Biochemist: The target is a bacterial BspA family leucine-rich repeat surface protein: MKHKPTNVFELKELVRNEKINLGDIDTSNVGSFGLLFQNSTRKDFSGIETWGTSNVTYMVGTFSGAKHFNQDISSWDVSNVFEMSNMFLDADSFNQVVKWLGCS

The starting antibody Fv, numbered sequentially along each chain: VH: EVQLVESGGGLVQPGKSLKLSCEASGFTISDNNMHWVRQAPGRGLESVAYIGSIRNRIKYADAVKGRFTVSRDNAKNLLFLQMNILKSEDTAMYYCARGDDPSLYWGQGTMVTVSS VL: DIQMTQSPSSLPASLGDRVTINCQASQDVGYALNWYQQKPGKAPKLLIYYIDRLEDGVPSRFSGSGSGRDSSFTISSLESEDIGSYYCQQAFTELKTFGPGTKLEIK

Predicted structure:
Amino acid sequence: MKHKPTNVFELKELVRNEKINLGDIDTSNVGSFGLLFQNSTRKDFSGIETWGTSNVTYMVGTFSGAKHFNQDISSWDVSNVFEMSNMFLDADSFNQVVKWLGCS
Amino acid sequence: EVQLVESGGGLVQPGKSLKLSCEASGFTISDNNMHWVRQAPGRGLESVAYIGSIRNRIKYADAVKGRFTVSRDNAKNLLFLQMNILKSEDTAMYYCARGDDPSLYWGQGTMVTVSS
Amino acid sequence: DIQMTQSPSSLPASLGDRVTINCQASQDVGYALNWYQQKPGKAPKLLIYYIDRLEDGVPSRFSGSGSGRDSSFTISSLESEDIGSYYCQQAFTELKTFGPGTKLEIK
């Protein structure tokens, strides 16, 4: 792992850089994914499926307006997430069946 | 139209019990995180209780643990706050609120006065 | 629990003044920080969410700024209808925590 952010603001700066492979980010010290990819223009989300998410409690609007996002994130551990409203609002390309979302 | 209507407030003596109700319309209580928030006269806002929609987690403020119980009746779309062993410091306007991410959607409140 | 502090506690100001209220959280709350206005006898009304986002229907003279620990709320030019109490609120945890409030009074 080449990057180990400690908060959502540091993580957001990393993911805004499209030259950074998302699989090179160790997310284990980040407790919030709120607005992380809001209105993101990123097209390649490969590696995001490998993120450690067990310490994340807040996922409001994580992919809101991320028009190109369509990565399968069923592997994410969302057992500690209490809030994920608008997670995919206006994520126009999103078309995955994600078991922890219920009827998607 | 979304509405939250609290009821059941009133004047009660210390040590007694009171049950507050919140009737929701325009949305389903069981699909939402629900909150009770209170405000003592002339004082600030204090969260009292939380009941979550996803995992039915229940949280209480330390000041009310063991005395207050939050619950809901999903068939009737009602949220409740059972308040036992009431103290004068529990005197407040009690608001029912929906977790209307990013914030709270508030009812109009019901006044509880605990006085001998 | 996340403790929220707010300053000042009371703020007398004149019409047309620029008013700033500060809020601090005891730990990082990410973007989950909101500002409410409360008029006497009424439920709180949301003004600002996600630190700096203006709620629909709220006048543009209201704004927010800050980070996950330190945030501020500003009224660019105070109007008589802005009298009331103002609260910051963290939304990062199940039990929300509010700042102690700032009472805004027009001289």
């Amino acid at each position: 792992m080449k990057h180990k952010p400690t908060n959502v603001f540091e993580l957001k700066e990393l993911v805004r850089n499209e030259k950074i492979n998302l699989g090179d980010i160790d997310t284990s010290n980040v407790g919030s994914f709120g607005l992380l990819f809001q209105n993101s223009t990123r097209k390649d989300f490969s590696g995001i499926e490998t993120w450690g998410t067990s310490n994340v409690t807040y996922m409001v609007g994580t992919f809101s307006g991320a028009k190109h996002f369509n990565q399968d994130i069923s592997s994410w551990d969302v057992s500690n997430v209490f809030e994920m409203s608008n997670m995919f609002l206006d994520a126009d390309s999103f078309n995955q069946v994600v078991k922890w979302l219920g009827c998607s | 139209e979304v509405q939250l209507v609290e009821s059941g407030g009133g004047l009660v003596q210390p040590g007694k019990s009171l049950k507050l109700s919140c009737e929701a319309s325009g949305f389903t209580i069981s699909d939402n995180n629900m909150h009770w928030v209170r405000q003592a006269p002339g004082r600030g806002l204090e969260s009292v209780a939380y009941i979550g929609s996803i995992r039915n987690r229940i949280k209480y403020a330390d000041a009310v643990k063991g005395r207050f119980t939050v619950s809901r009746d999903n068939a009737k779309n009602l949220l409740f706050l059972q308040m036992n062993i009431l103290k004068s410091e529990d005197t407040a306007m009690y608001y029912c609120a929906r977790g209307d991410d990013p914030s709270l959607y508030w009812g109009q409140g019901t006044m509880v006065t605990v006085s001998s | 629990d996340i403790q929220m502090t707010q300053s000042p506690s009371s703020l007398p100001a004149s019409l047309g003044d620029r008013v700033t209220i500060n809020c601090q959280a005891s730990q990082d709350v990410g973007y989950a920080l909101n500002w409410y206005q409360q008029k006497p006898g009424k439920a709180p009304k949301l003004l600002i969410y996600y630190i700096d986002r203006l709620e629909d229907g709220v006048p543009s003279r209201f704004s927010g700024s800050g980070s996950g620990r330190d945030s501020s709320f500003t009224i660019s030019s105070l109007e008589s209808e802005d009298i009331g109490s103002y609260y910051c609120q963290q939304a990062f945890t199940e039990l929300k925590t509010f700042g102690p409030g700032t009472k805004l009074e027009i001289k």

Where do they meet?

Structural biologist: The light chain covers the target's helical Val8, Phe9 and Lys12 and loop residues including Leu35 and Tyr58. The heavy chain meets the loop around Phe82. Residues without a chain label are the target's. All structures and binding effects here are computed, not measured.

Biochemist: Does light-chain G30I disrupt association?

Structural biologist: Yes, severely, the predictions say. The glycine grazes Val8 and Phe9, and with isoleucine no reliable pose emerges. Perhaps a branched side chain lacks room, or the loop needs glycine's flexibility.

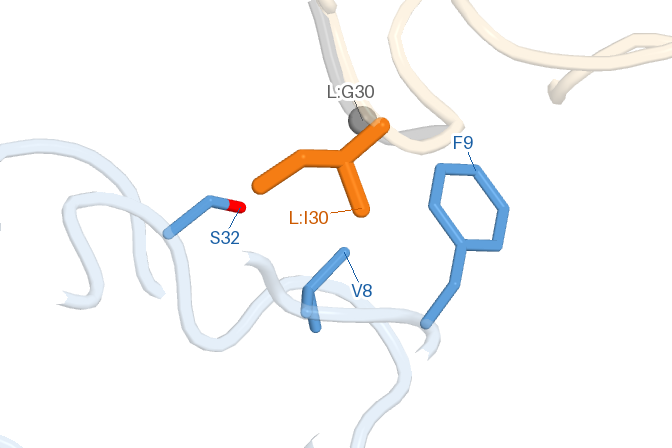
Light-chain G30I overlaid on the reference pose near Val8, Phe9 and Ser32, with old side chains gray, new ones orange and target residues blue. Only one of the repeated predictions is pictured each time, with dashes for its possible hydrogen bonds; the text goes by what most predictions agree on, which may be fewer bonds.

Biochemist: Is light-chain Y31F/Y50V/A91Y a better binder than the reference, our best so far?

Structural biologist: No, it's predicted to be far poorer, and its placement is uncertain. Light-chain Tyr31 lies against Val8, Phe9, Lys12 and Leu35, and light-chain Tyr50 against Leu35 and Val60. Trimming both while enlarging light-chain Ala91 beside Tyr58 may spoil the fit.

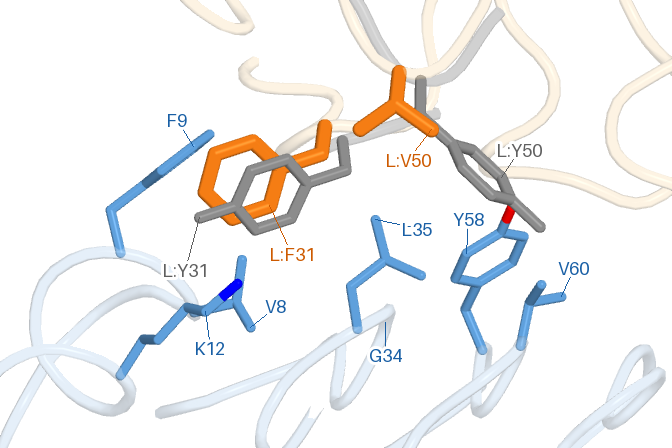
Light-chain Y31F/Y50V overlaid on the reference pose near Phe9, Leu35 and Val60.

Biochemist: Would light-chain R53Q/F92Y/K96R be worth keeping?

Structural biologist: Not especially; predicted binding barely changes. Light-chain Gln53 loses arginine's hydrogen bond to Gln38, and light-chain Arg96 loses a faint Phe82 contact, suggesting neither is essential. Light-chain Tyr92 preserves phenylalanine's packing against Gly31, Ser32 and Tyr58.

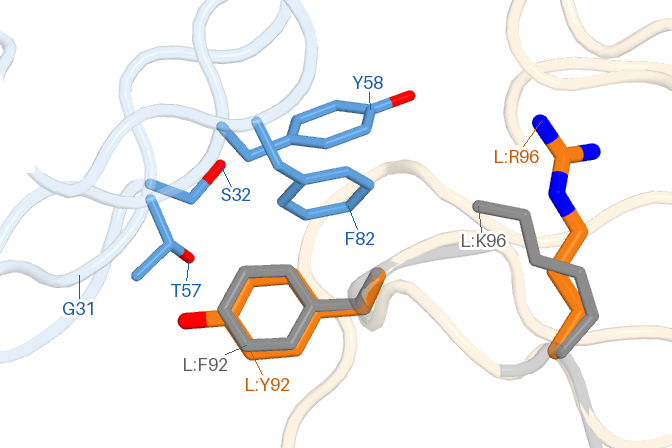
Light-chain F92Y/K96R near Gly31, Ser32, Tyr58 and Phe82.

Biochemist: Does heavy-chain R55K with light-chain Y31V/R53H disrupt association?

Structural biologist: Yes, modelled association suffers badly. Heavy-chain Lys55 loses arginine's hydrogen bonds to the Val78, Ser79 and Val81 backbone. Light-chain Val31 reaches Gly34 and Leu35 but abandons the helix. Either loss could matter, while light-chain His53 retains the Gln38 bond.

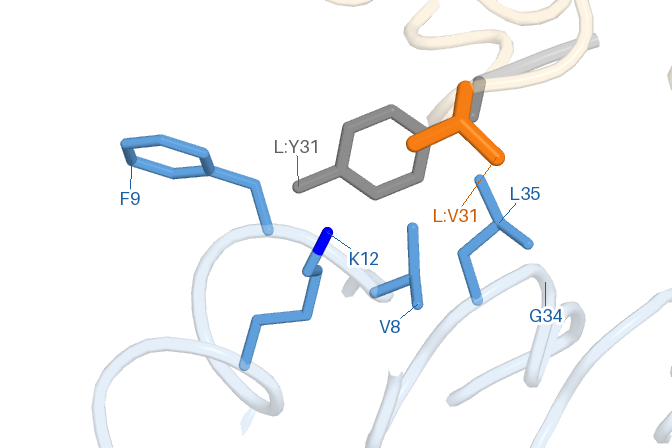
Light-chain Y31V near Val8, Phe9, Lys12 and Leu35.

Biochemist: Is light-chain A32L/A91I/T93V a better binder?

Structural biologist: No, it's computed to be much poorer, with no trustworthy pose. Both alanines sit by Tyr58, and the threonine brushes Phe82. Larger side chains may crowd Tyr58.

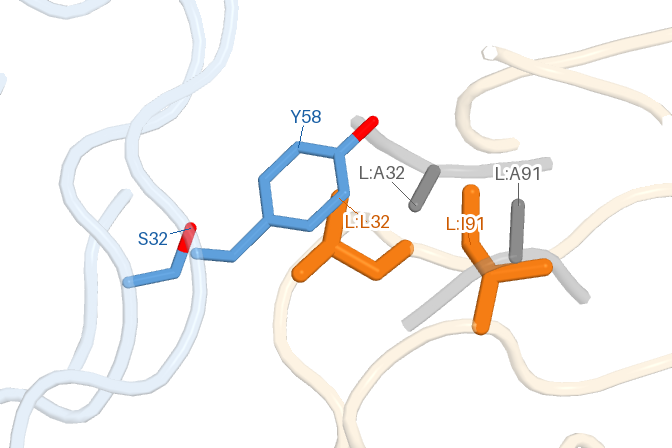
Light-chain A32L/A91I near Ser32 and Tyr58.

Biochemist: Would heavy-chain R55L/G99T with light-chain Y50L be worth keeping?

Structural biologist: Yes, predicted binding improves, making this the reference. Heavy-chain Leu55 trades backbone hydrogen bonds for packing against Asn80, Val81 and Phe82, and heavy-chain Thr99 comes just within reach of Glu83. Light-chain Leu50 keeps Leu35 but loses Val60. Leucine plausibly suits both greasy patches, though no swap can take individual credit.

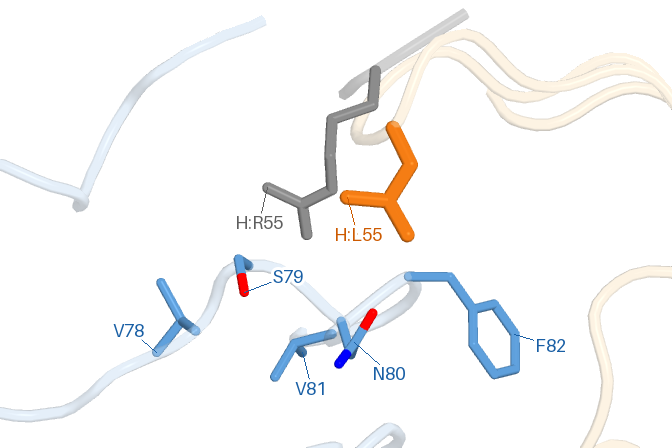
Heavy-chain R55L beside the loop from Val78 to Phe82.

Biochemist: Does heavy-chain M34E/D101G with light-chain F92K disrupt association?

Structural biologist: Yes, predicted association weakens. Light-chain Lys92 gives up the ring's packing against Gly31, Ser32 and Tyr58, a plausible cause, although light-chain Leu50 gains Tyr58. Heavy-chain position 101 stays marginal, and heavy-chain Glu34, like methionine, misses the target.

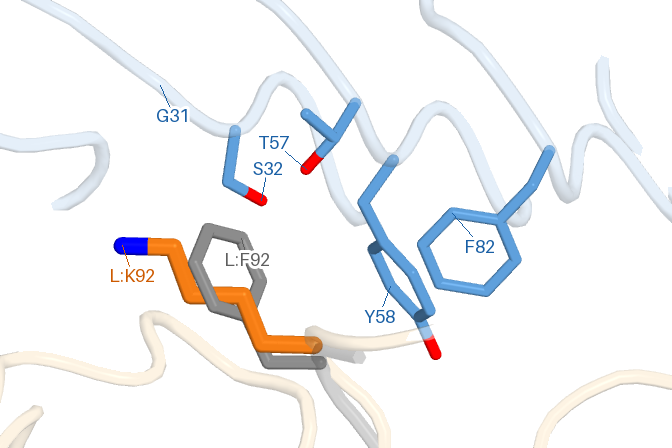
Light-chain F92K near Gly31, Ser32, Thr57 and Tyr58.

Biochemist: Is heavy-chain S103G a better binder?

Structural biologist: Yes, it's predicted to be better and becomes the reference. Neither residue holds a target contact, but light-chain Tyr31 gains a hydrogen bond to Lys12 and light-chain Leu50 regains Val60. Glycine may let CDR-H3 settle differently, improving the fit indirectly.

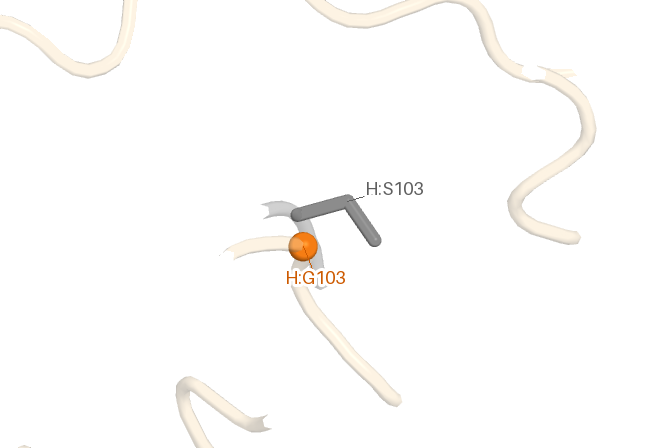
Heavy-chain S103G, with no target residue close enough to draw.

Biochemist: Would heavy-chain L55Y/T99L with light-chain F92Y be worth keeping?

Structural biologist: No, computed binding declines sharply. Heavy-chain Tyr55 leaves the Phe82 patch for Ser79 and the Val78 backbone, while light-chain Tyr92 bonds to the Gly31 backbone but loses Tyr58. Heavy-chain Leu99 is out of contact. Glu83 loses its bond to heavy-chain Asn33 and now meets heavy-chain Asp100, probably a repulsive pairing.

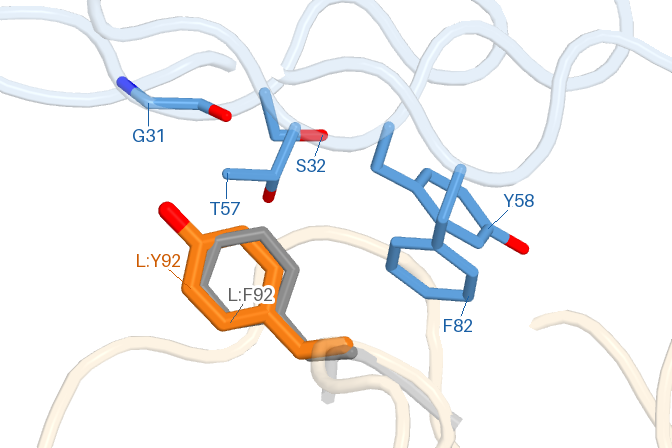
Light-chain F92Y near Gly31, Ser32 and Tyr58.

Biochemist: Does heavy-chain I54F with light-chain Y31V/T93N disrupt association?

Structural biologist: Yes, predicted association is far weaker, with no dependable pose. Heavy-chain Ile54 and light-chain Thr93 only skim the Phe82 region, so I suspect the loss of light-chain Tyr31's helix packing and Lys12 bond, though that swap isn't isolated.

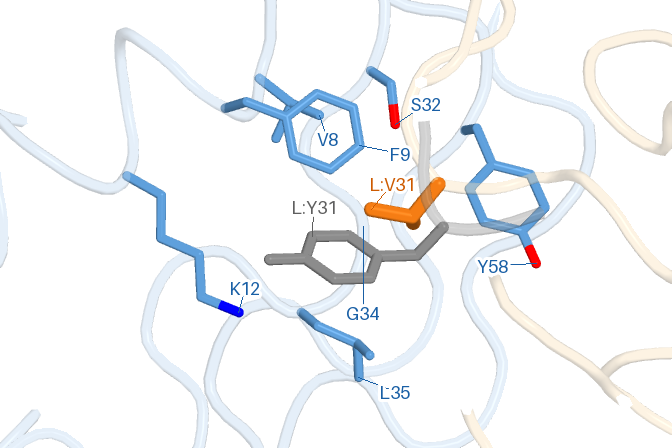
Light-chain Y31V near Val8, Phe9, Lys12 and Leu35.

Biochemist: Is heavy-chain T99F/D101Y with light-chain L50K a better binder?

Structural biologist: No, it's expected to be far poorer, and its position is unresolved. Heavy-chain Asp101 bonds to Asn86 in the reference, and light-chain Leu50 nestles against Leu35, Tyr58 and Val60. New rings may crowd CDR-H3, while lysine would bring charge to a hydrophobic patch.

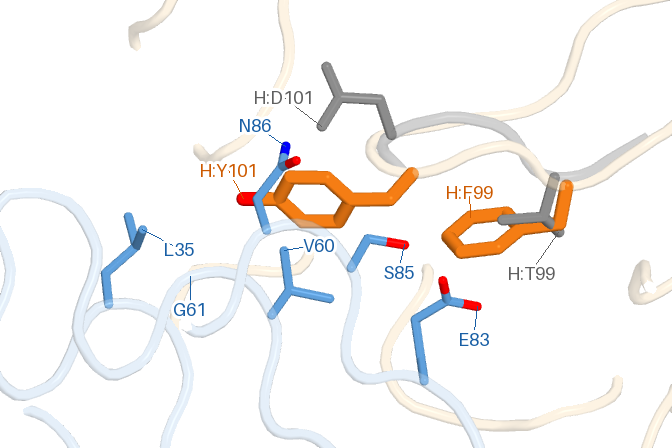
Heavy-chain T99F/D101Y overlaid on the reference pose near Val60, Glu83 and Asn86.

Biochemist: Would heavy-chain L55R with light-chain L50Y/A91G be worth keeping?

Structural biologist: No, modelled binding declines. Heavy-chain Arg55 recovers its backbone bonds, and light-chain Gly91 remains peripheral. However, light-chain Tyr50 lacks leucine's Tyr58 contact, light-chain Tyr31 loses its Lys12 bond, and heavy-chain Pro102 leaves Val60. Those losses may outweigh the recovered bonds.

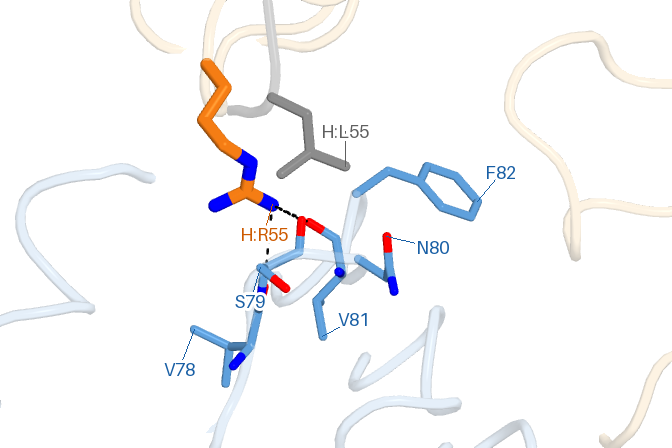
Heavy-chain L55R near Val78, Ser79, Val81 and Phe82.

Biochemist: Does heavy-chain D100H/D101N/P102S disrupt association?

Structural biologist: No, predicted association is promoted, and this becomes the reference. Heavy-chain Ser102 exchanges proline's Val60 packing for a hydrogen bond to Tyr58, heavy-chain Asn101 keeps the Asn86 bond, and heavy-chain Ile54 settles against Glu83. Heavy-chain His100 makes no lasting contact, but shedding negative charge near Glu83 may help.

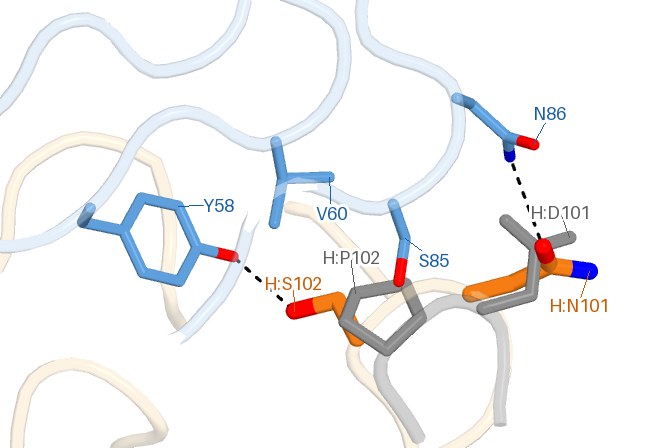
Heavy-chain D101N/P102S near Tyr58, Val60 and Asn86.

Biochemist: Is heavy-chain N101S a better binder?

Structural biologist: No, they're predicted to be on par, so the asparagine stays. Serine also bonds to Asn86, suggesting either small polar side chain serves.

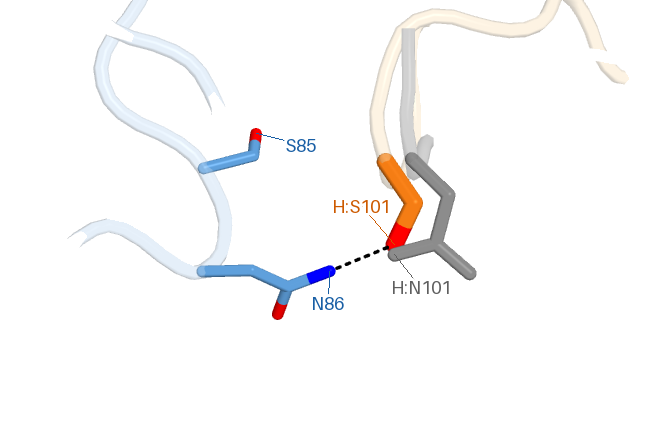
Heavy-chain N101S near Ser85 and Asn86.

Biochemist: Would heavy-chain Y50M/L55M with light-chain D28N be worth keeping?

Structural biologist: No, computed binding falls steeply. Both methionines miss the target, forfeiting heavy-chain Leu55's packing and heavy-chain Tyr50's slight Phe82 contact, and heavy-chain Ile54 loses Glu83. Light-chain Asn28 still skims Asn7 and Phe9. Hydrophobicity alone seems insufficient around Phe82.

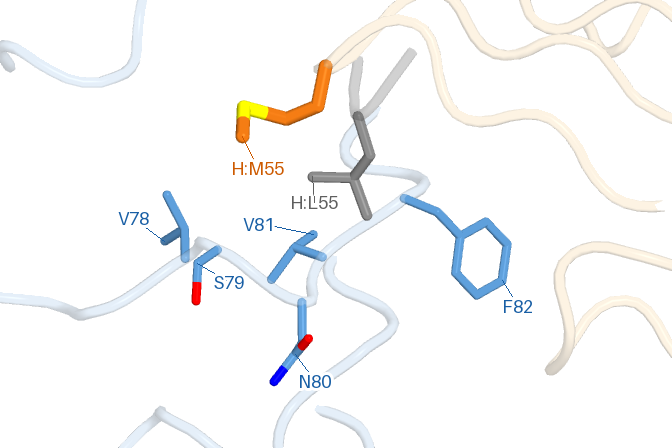
Heavy-chain L55M near Asn80, Val81 and Phe82.

Biochemist: Does heavy-chain I54L/L55R with light-chain R53S disrupt association?

Structural biologist: No, predicted association is essentially unaffected, and the reference stands. Heavy-chain Leu54 keeps Phe82 but loses Glu83, and light-chain Ser53 drops a faint Gln38 contact. Heavy-chain Arg55 bonds to the Ser79 and Val81 backbone, apparently a workable alternative to leucine's packing.

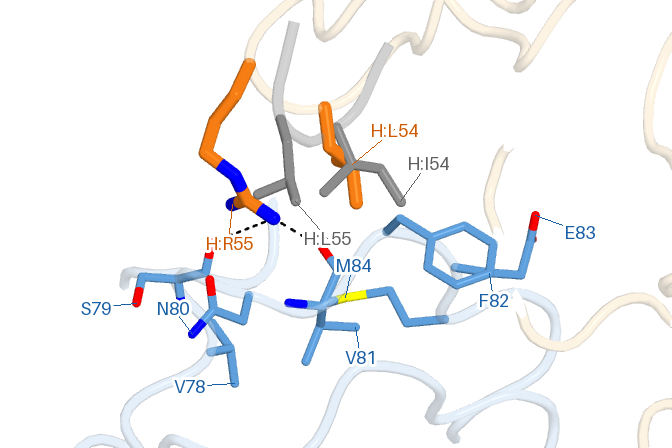
Heavy-chain I54L/L55R near Ser79, Val81, Phe82 and Glu83.

Biochemist: Which design comes out best overall?

Structural biologist: The one carrying heavy-chain R55L/G99T/D100H/D101N/P102S/S103G and light-chain Y50L. It has a confidently modelled interface and is predicted to bind far better than the start.

Its sequence: VH: EVQLVESGGGLVQPGKSLKLSCEASGFTISDNNMHWVRQAPGRGLESVAYIGSILNRIKYADAVKGRFTVSRDNAKNLLFLQMNILKSEDTAMYYCARTHNSGLYWGQGTMVTVSS VL: DIQMTQSPSSLPASLGDRVTINCQASQDVGYALNWYQQKPGKAPKLLIYLIDRLEDGVPSRFSGSGSGRDSSFTISSLESEDIGSYYCQQAFTELKTFGPGTKLEIK

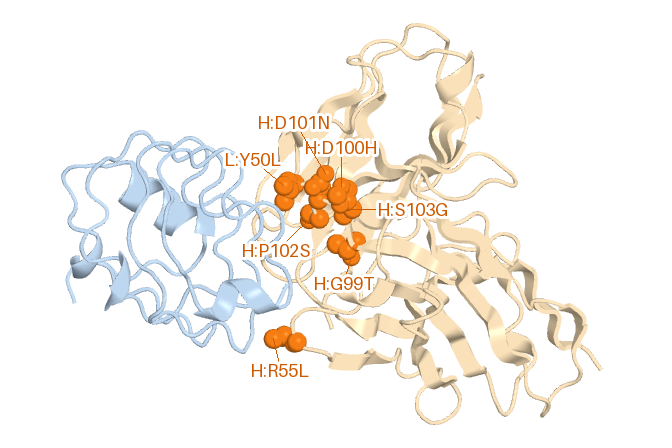
The final complex, with the target pale blue, the binder pale orange and changed side chains as orange spheres.

Biochemist: What does this target want from a binder?

Structural biologist: The predictions favor light-chain Tyr31 against the helix, an aromatic at light-chain 92 over Gly31, Ser32 and Tyr58, and light-chain Leu50 by Leu35 and Val60. Around Phe82, they retain heavy-chain Asn33's hydrogen bonds and light-chain Glu94's packing, with isoleucine or leucine at heavy-chain 54 and leucine or arginine at heavy-chain 55. In CDR-H3 they favor small polar residues at 101 and 102, bonding to Asn86 and Tyr58, and glycine at 103.

They argue against bulk at light-chain 30 and, less certainly because those swaps came in groups, against enlarging light-chain 32 or 91, rings at heavy-chain 99 or 101, lysine on the hydrophobic patches, and acidic side chains near Glu83.